Changing a minibinder one residue at a time

The target is the head-tail joining protein from Leclercia.

Target sequence: MRAFNTQCMDALINSFGEPLVLDNGSTITVIFEQSEIAIQTTEGLIQTTENYFTCRREQITYDDSFVLNNVQYEVYNIIDDLSGLCNVYYRGLNT

Starting binder: QSFLEILRLILRGELSWSDFAVYIRERFRDLLSERELEPFENFMRRQFRRAEKIKSRRKRKREKIKLLMKAQSVFIQLAEDSGLSSFFLQ

Co-folded model of the target and the binder:
Amino acid sequence: MRAFNTQCMDALINSFGEPLVLDNGSTITVIFEQSEIAIQTTEGLIQTTENYFTCRREQITYDDSFVLNNVQYEVYNIIDDLSGLCNVYYRGLNT
Amino acid sequence: QSFLEILRLILRGELSWSDFAVYIRERFRDLLSERELEPFENFMRRQFRRAEKIKSRRKRKREKIKLLMKAQSVFIQLAEDSGLSSFFLQ
């Protein structure tokens, strides 16, 4: 169940969102975030980060890609909680 | 006053998360349910901690001011969208 109502979600995107230009030329509004991931290895626990952004679900698909800081990225996972927003995980492509 | 007190603390490099959290909860208590306040506070904490990782004191202050202004933008939008500000002005 979504914690925020539609009005709060809209206010968050409007106030904290940044433009992201997709390779198809469209511009969407996103909130960049990070999550921390702990990986257990034989050498001990390794902590790393996973980058994602939050945006409106209708603005993104698995086919989308974009450039940030001269690096090409592709979408590899979209976590949709049916709130109208989604977390979009991306990874760099070899260029 | 509360907004100005937070701004003053930022400019002096003295704003803690706990002070900012109190401000956030008090500012939004009439616009967000308690169920909404906790996730909102958690989001704001993530933004605040990101700003605290900035090594440059000048840039860190600037980012904290931006965070305060964005929180104010959210407040204004919620007040306008709800129509409660008109009701409270009666």
């Amino acid at each position: 169940m979504r914690a925020f109502n539609t009005q709060c979600m809209d206010a968050l995107i409007n106030s904290f969102g940044e433009p992201l230009v997709l390779d198809n030329g469209s511009t969407i509004t996103v909130i960049f975030e990070q999550s921390e991931i702990a990986i257990q290895t034989t050498e001990g626990l390794i902590q790393t980060t996973e980058n994602y952004f939050t945006c409106r679900r209708e603005q993104i698909t698995y086919d989308d890609s974009f450039v940030l800081n001269n690096v090409q990225y592709e979408v590899y996972n979209i976590i949709d909680d049916l709130s109208g927003l989604c977390n979009v995980y991306y990874r760099g492509l070899n260029t | 006053q509360s907004f100005l007190e937070i701004l003053r603390l930022i400019l002096r490099g003295e704003l803690s998360w706990s002070d900012f959290a109190v401000y956030i909860r008090e500012r939004f208590r009439d616009l967000l349910s308690e169920r909404e306040l906790e996730p909102f506070e958690n989001f704001m904490r993530r933004q605040f901690r990101r700003a605290e990782k900035i090594k440059s004191r000048r840039k860190r202050k600037r980012e904290k001011i931006k965070l305060l202004m964005k929180a104010q933008s959210v407040f204004i939008q919620l007040a306008e969208d709800s129509g409660l500000s008109s009701f409270f002005l009666q």

All structures and binding changes here are computed predictions, and none has been checked by experiment.

Q: Is the binder's Leu78 to Lys mutant predicted to gain or lose affinity?

A: It loses a great deal, and the change is dropped. Leu78, in helix 4, rests against the target's Gln7, Cys8 and Ala11. With lysine, no reliable complex emerges, probably because a charge is costly to bury on this largely nonpolar patch.

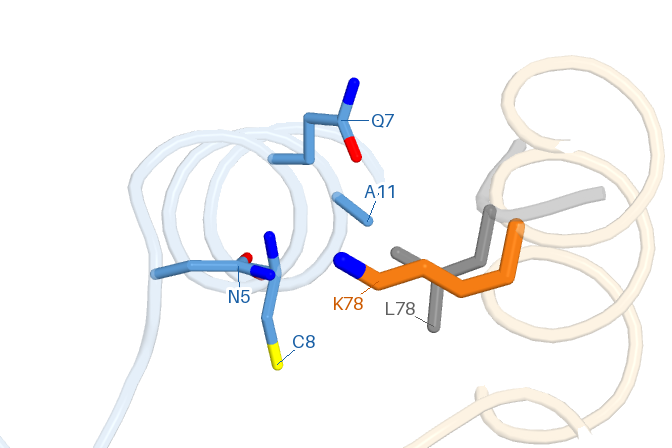
Leu78 to Lys overlaid on the earlier pose near Gln7, Cys8 and Ala11, with the old side chain gray, the new orange and target residues blue. Throughout, dashed lines are the polar contacts of just the one model drawn; the text counts only contacts that most of the models share.

Q: Can the Leu67 to Lys mutant out-bind the working design in the model?

A: No, it falls far short. Leu67, also in helix 4, touches the target's Phe16, whereas the mutant cannot be placed with confidence. The aromatic ring likely needs a hydrophobic neighbor here, and leucine stays.

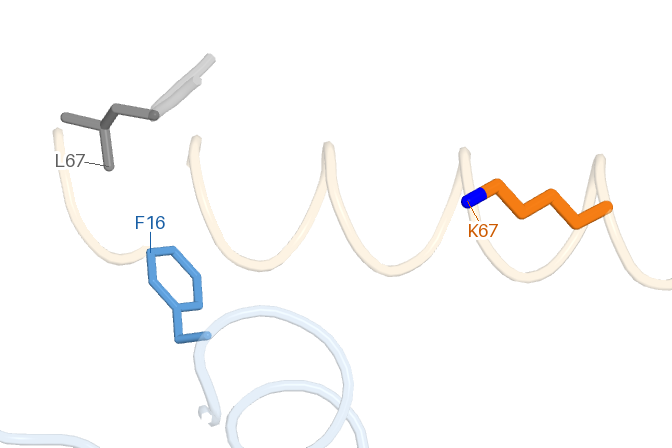
Leu67 to Lys overlaid on the earlier pose, with target Phe16.

Q: For Glu36 to Leu, which way does predicted binding move?

A: Sharply downward, so glutamate stays. From helix 3, Glu36 lies against the target's Phe4 and hydrogen-bonds to both the backbone and side chain of Asn5. Leucine's side chain can make neither bond, which may explain why the mutant's placement is uncertain.

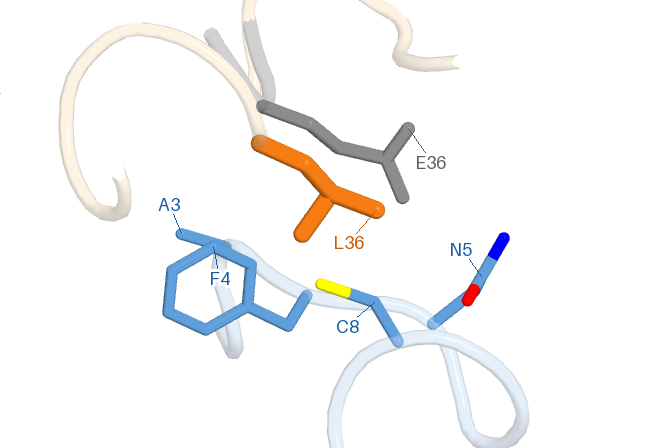
Glu36 to Leu overlaid on the earlier pose, with target Phe4 and Asn5.

Q: What does Pro39 to Ala do to modelled binding?

A: Nothing notable, and the change is not adopted. Alanine meets the target's Phe4 from helix 3 just as proline does, suggesting that the ring is dispensable. Elsewhere, binder Asp81 gains a hydrogen bond to target Gln7, while binder Leu32 loses touch with target Cys8.

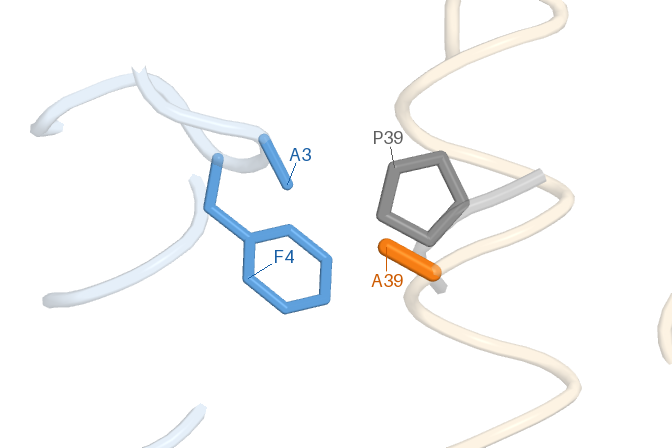
Pro39 to Ala, with target Ala3 and Phe4.

Q: Does Leu32 to Val raise or lower the expected affinity?

A: Neither; affinity is about the same, and leucine remains. This loop residue leans on the target's Cys8, which the shorter valine only grazes. Close contact here seems to matter little.

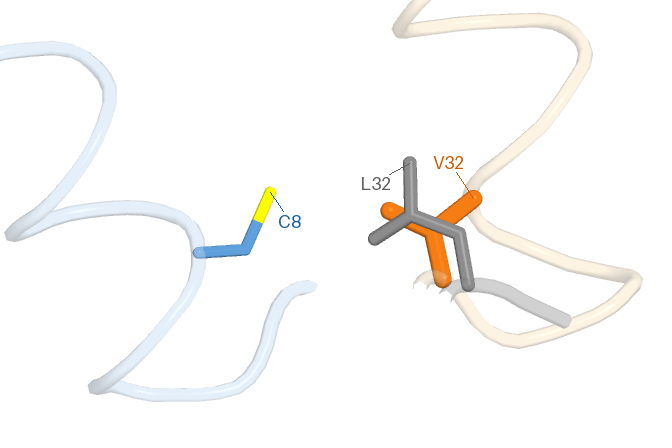
Leu32 to Val, with target Cys8.

Q: Is Lys70 to Ile predicted to out-bind the working design?

A: No, it trails badly and is discarded. Lys70 in helix 4 lies along the target's Phe16, but isoleucine yields no dependable complex. Although a hydrophobic group might seem a natural partner for that ring, this position may need a polar tip.

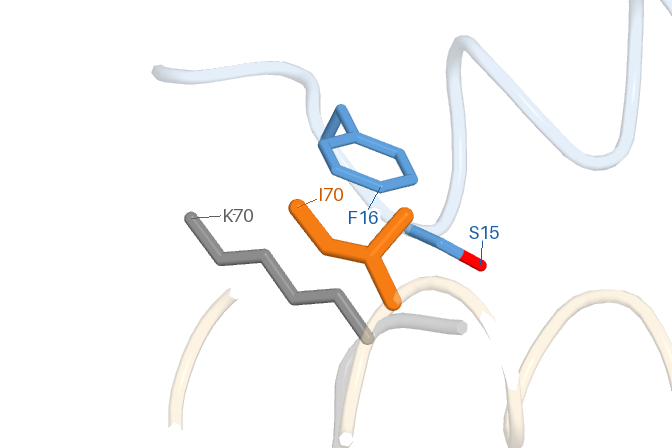
Lys70 to Ile overlaid on the earlier pose, with target Ser15 and Phe16.

Q: In which direction does Val74 to Ile shift computed binding?

A: Downward, so valine is retained. Val74 in helix 4 nestles against the target's Ala11 and Phe16. Isoleucine adds just one carbon, yet the binding arrangement becomes uncertain, suggesting that there is little spare room.

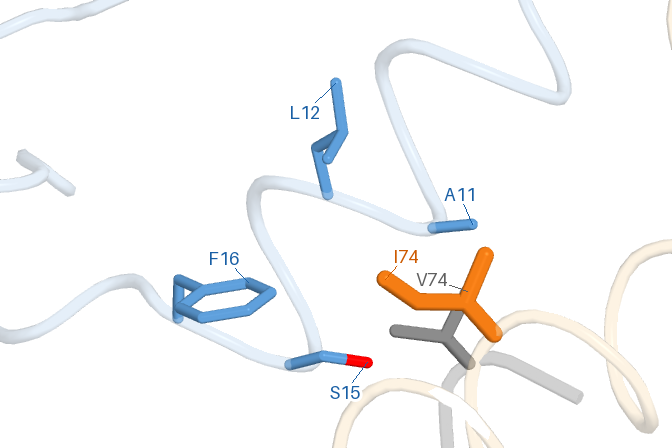
Val74 to Ile, with target Ala11, Leu12, Ser15 and Phe16.

Q: What is Phe40 to Tyr expected to do to binding?

A: Binding holds steady, and Phe40 stays. Either ring reaches from helix 3 to the target's Phe4 and Leu12, so the added hydroxyl appears to be tolerated. Binder Arg50 loses its hydrogen bond to the backbone of target Phe32, with no evident net cost.

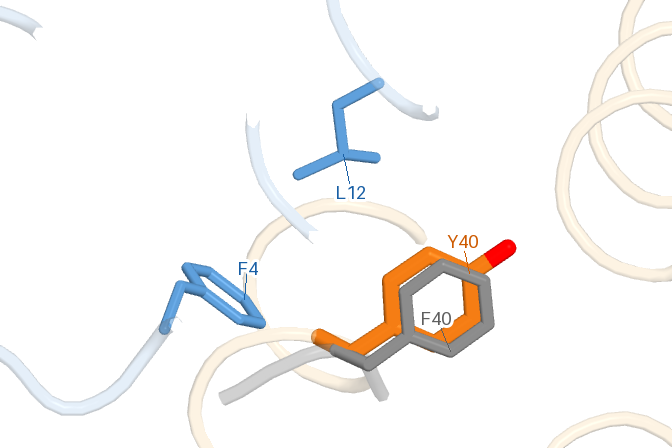
Phe40 to Tyr, with target Phe4 and Leu12.

Q: Does the Phe43 to Val mutant gain or lose predicted affinity?

A: It loses heavily and is set aside. Phe43 in helix 3 spans the target's Leu12, Phe16 and Ile31. Valine gives no trustworthy complex, presumably because it is too small to fill this hydrophobic site.

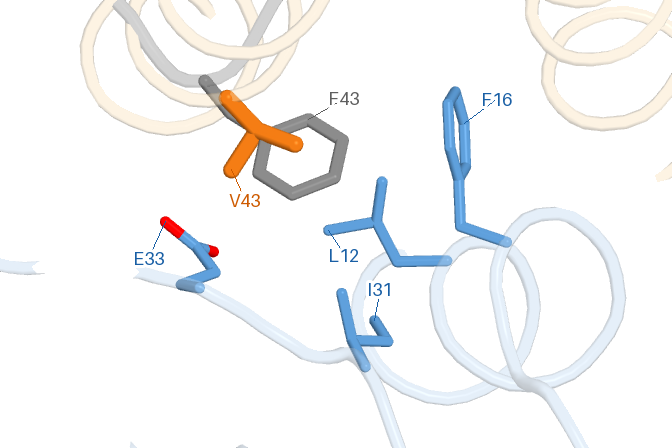
Phe43 to Val overlaid on the earlier pose, with target Leu12, Phe16 and Ile31.

Q: Can Leu32 to Gly bind better than the working design, as modelled?

A: No, it falls short, and leucine is kept. Glycine removes the side chain that touches the target's Cys8, and the mutant has no well-defined placement. Since valine is tolerated with little contact, the trouble may be a more flexible binder loop.

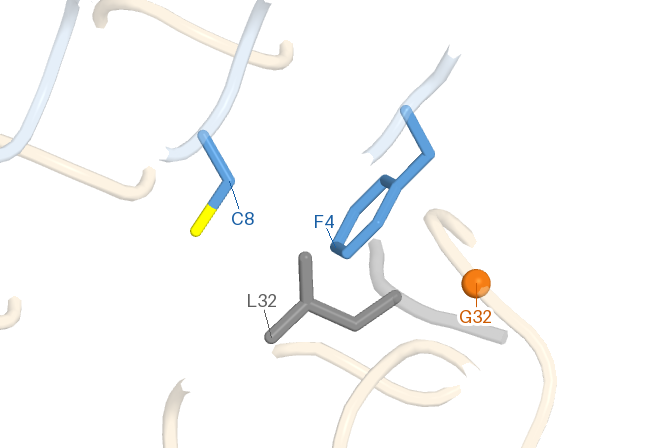
Leu32 to Gly, with target Phe4 and Cys8.

Q: For Met69 to Ser, what is the direction of any predicted change in binding?

A: Upward: binding improves, and this mutant becomes the working design. Neither methionine nor serine at this helix 4 position makes lasting contact with the target, so the contacts do not explain the gain.

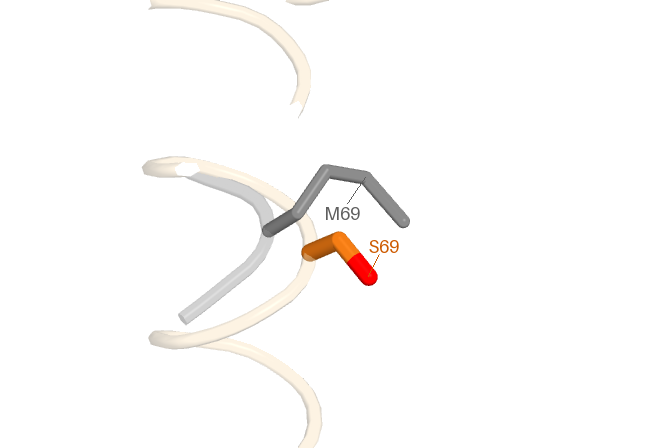
Met69 to Ser, with no target residue near enough to be drawn.

Q: What does Lys70 to Leu do to computed binding?

A: It weakens binding greatly, so the working design keeps lysine and its contact with the target's Phe16. Like isoleucine, leucine gives no convincing complex. The two branch differently, which suggests that their shared lack of polarity is the problem.

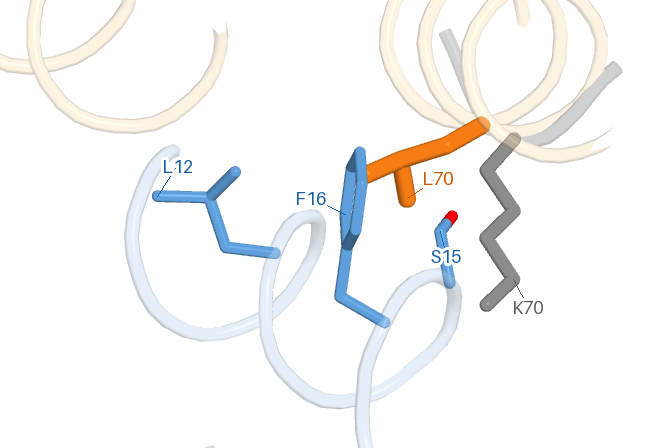
Lys70 to Leu overlaid on the earlier pose, with target Leu12, Ser15 and Phe16.

Q: Is Glu36 to Gln expected to gain or lose affinity?

A: It loses affinity and is not carried forward. Glutamate's hydrogen bonds to the target's Asn5 disappear, and glutamine merely brushes Ala3, Phe4, Asn5 and Cys8. Together with the leucine result, this points to a need for the carboxylate, a stronger hydrogen-bond acceptor than an amide.

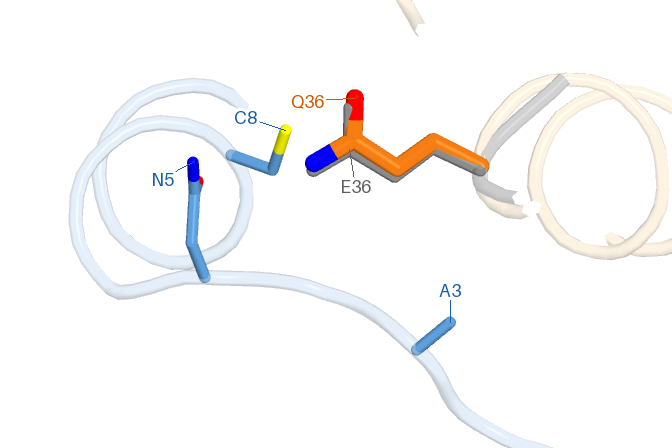
Glu36 to Gln, with the old binder overlaid on the new pose, near target Ala3, Asn5 and Cys8.

Q: Can the Gln47 to Asn mutant beat the working design's predicted binding?

A: No, it falls well behind, and glutamine stays. In the working design, Gln47 extends from helix 3 to the target's Phe16. Asparagine keeps the amide but is one carbon shorter, and the complex becomes doubtful, so reach probably matters.

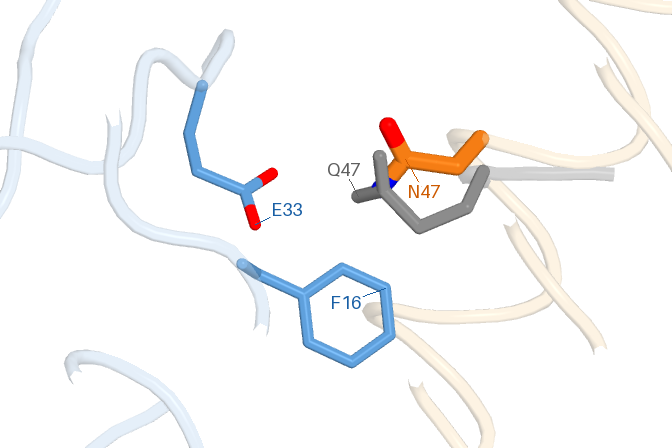
Gln47 to Asn overlaid on the earlier pose, with target Phe16 and Glu33.

Q: Which way does Pro39 to Asp move modelled binding?

A: Upward, and Asp39 joins Ser69 in the working design. Proline here touches the target's Ala3 and Phe4, whereas aspartate makes no persistent contact, and binder Phe40 also loses its contact with Phe4. These losses do not account for the gain. Removing proline is unlikely to be the whole reason either, since alanine made little difference earlier.

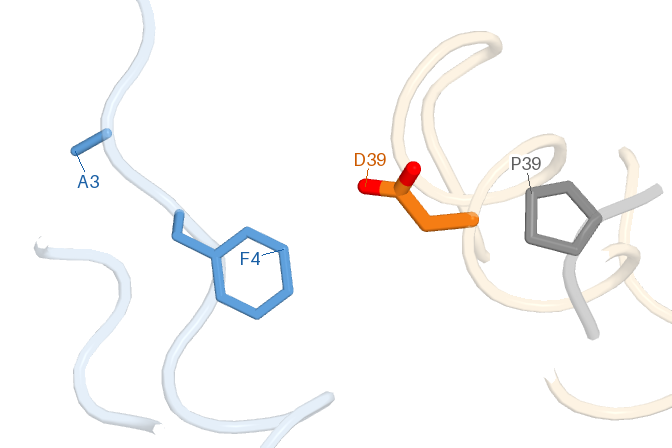
Pro39 to Asp, with target Ala3 and Phe4.

Q: What is Lys70 to Asn predicted to do to binding?

A: It strengthens binding, and the change is kept. Lysine touches the target's Phe16, while asparagine meets both Ser15 and Phe16. A compact polar group plausibly suits this mixed surface better than isoleucine or leucine does.

Other contacts shift too. Binder Asp39 now hydrogen-bonds to the backbone of target Ala3, and both Asp39 and Phe40 touch target Phe4. Meanwhile, the binder's Leu32, Glu36 and Arg50 lose, respectively, contact with Cys8, packing with Asn5 and a hydrogen bond to the Phe32 backbone.

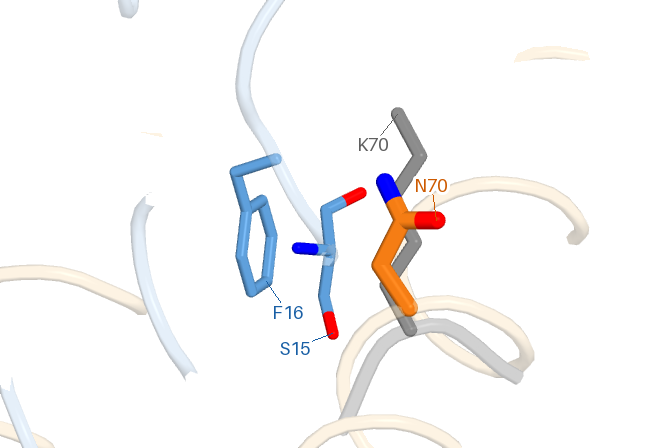
Lys70 to Asn, with target Ser15 and Phe16.

The best design overall combines Pro39 to Asp, Met69 to Ser and Lys70 to Asn. Its interface is modelled with confidence, and its predicted binding is far better than the starting binder's.

Final binder: QSFLEILRLILRGELSWSDFAVYIRERFRDLLSERELEDFENFMRRQFRRAEKIKSRRKRKREKIKLLSNAQSVFIQLAEDSGLSSFFLQ

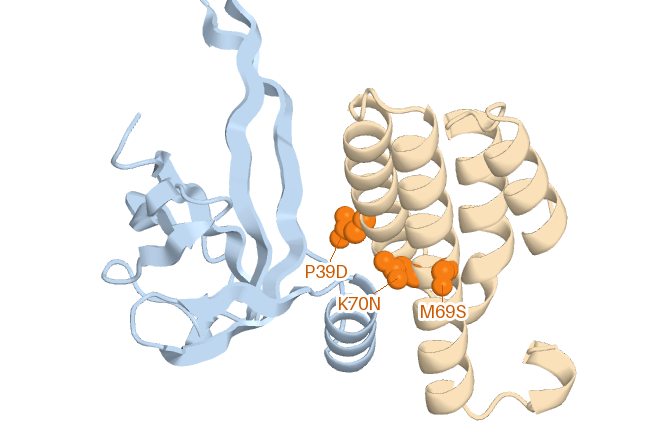
The whole final complex, with the target pale blue, the binder pale orange and side chains that differ from the start as orange spheres.

The predictions favor a binder whose helices 3 and 4 cover the target's Phe4, Ala11, Leu12 and Phe16 with closely fitted hydrophobic groups. That means an aromatic ring at binder position 40, a large hydrophobic residue such as phenylalanine at 43, valine at 74 and leucine at 78. Leucine is also preferred at 67, although it makes no steady contact in the final model.

Around this core, they favor polar binder residues: Glu36 and Asp39 bonding to the backbone of the target's N-terminal loop, Gln47 reaching the backbone of target Phe32, and Asn70 beside target Ser15 and Phe16. Serine is favored at 69 for reasons that remain unclear. Binder Arg46 forms a salt bridge with target Glu33, and Ser73 and Gln77 hydrogen-bond to target Ser15 and Asn14, respectively, though none of these was varied.

The models argue against lysine at binder positions 67 and 78, leucine or isoleucine at 70, losing the carboxylate at 36, shortening 43 or 47, enlarging 74, and glycine at 32.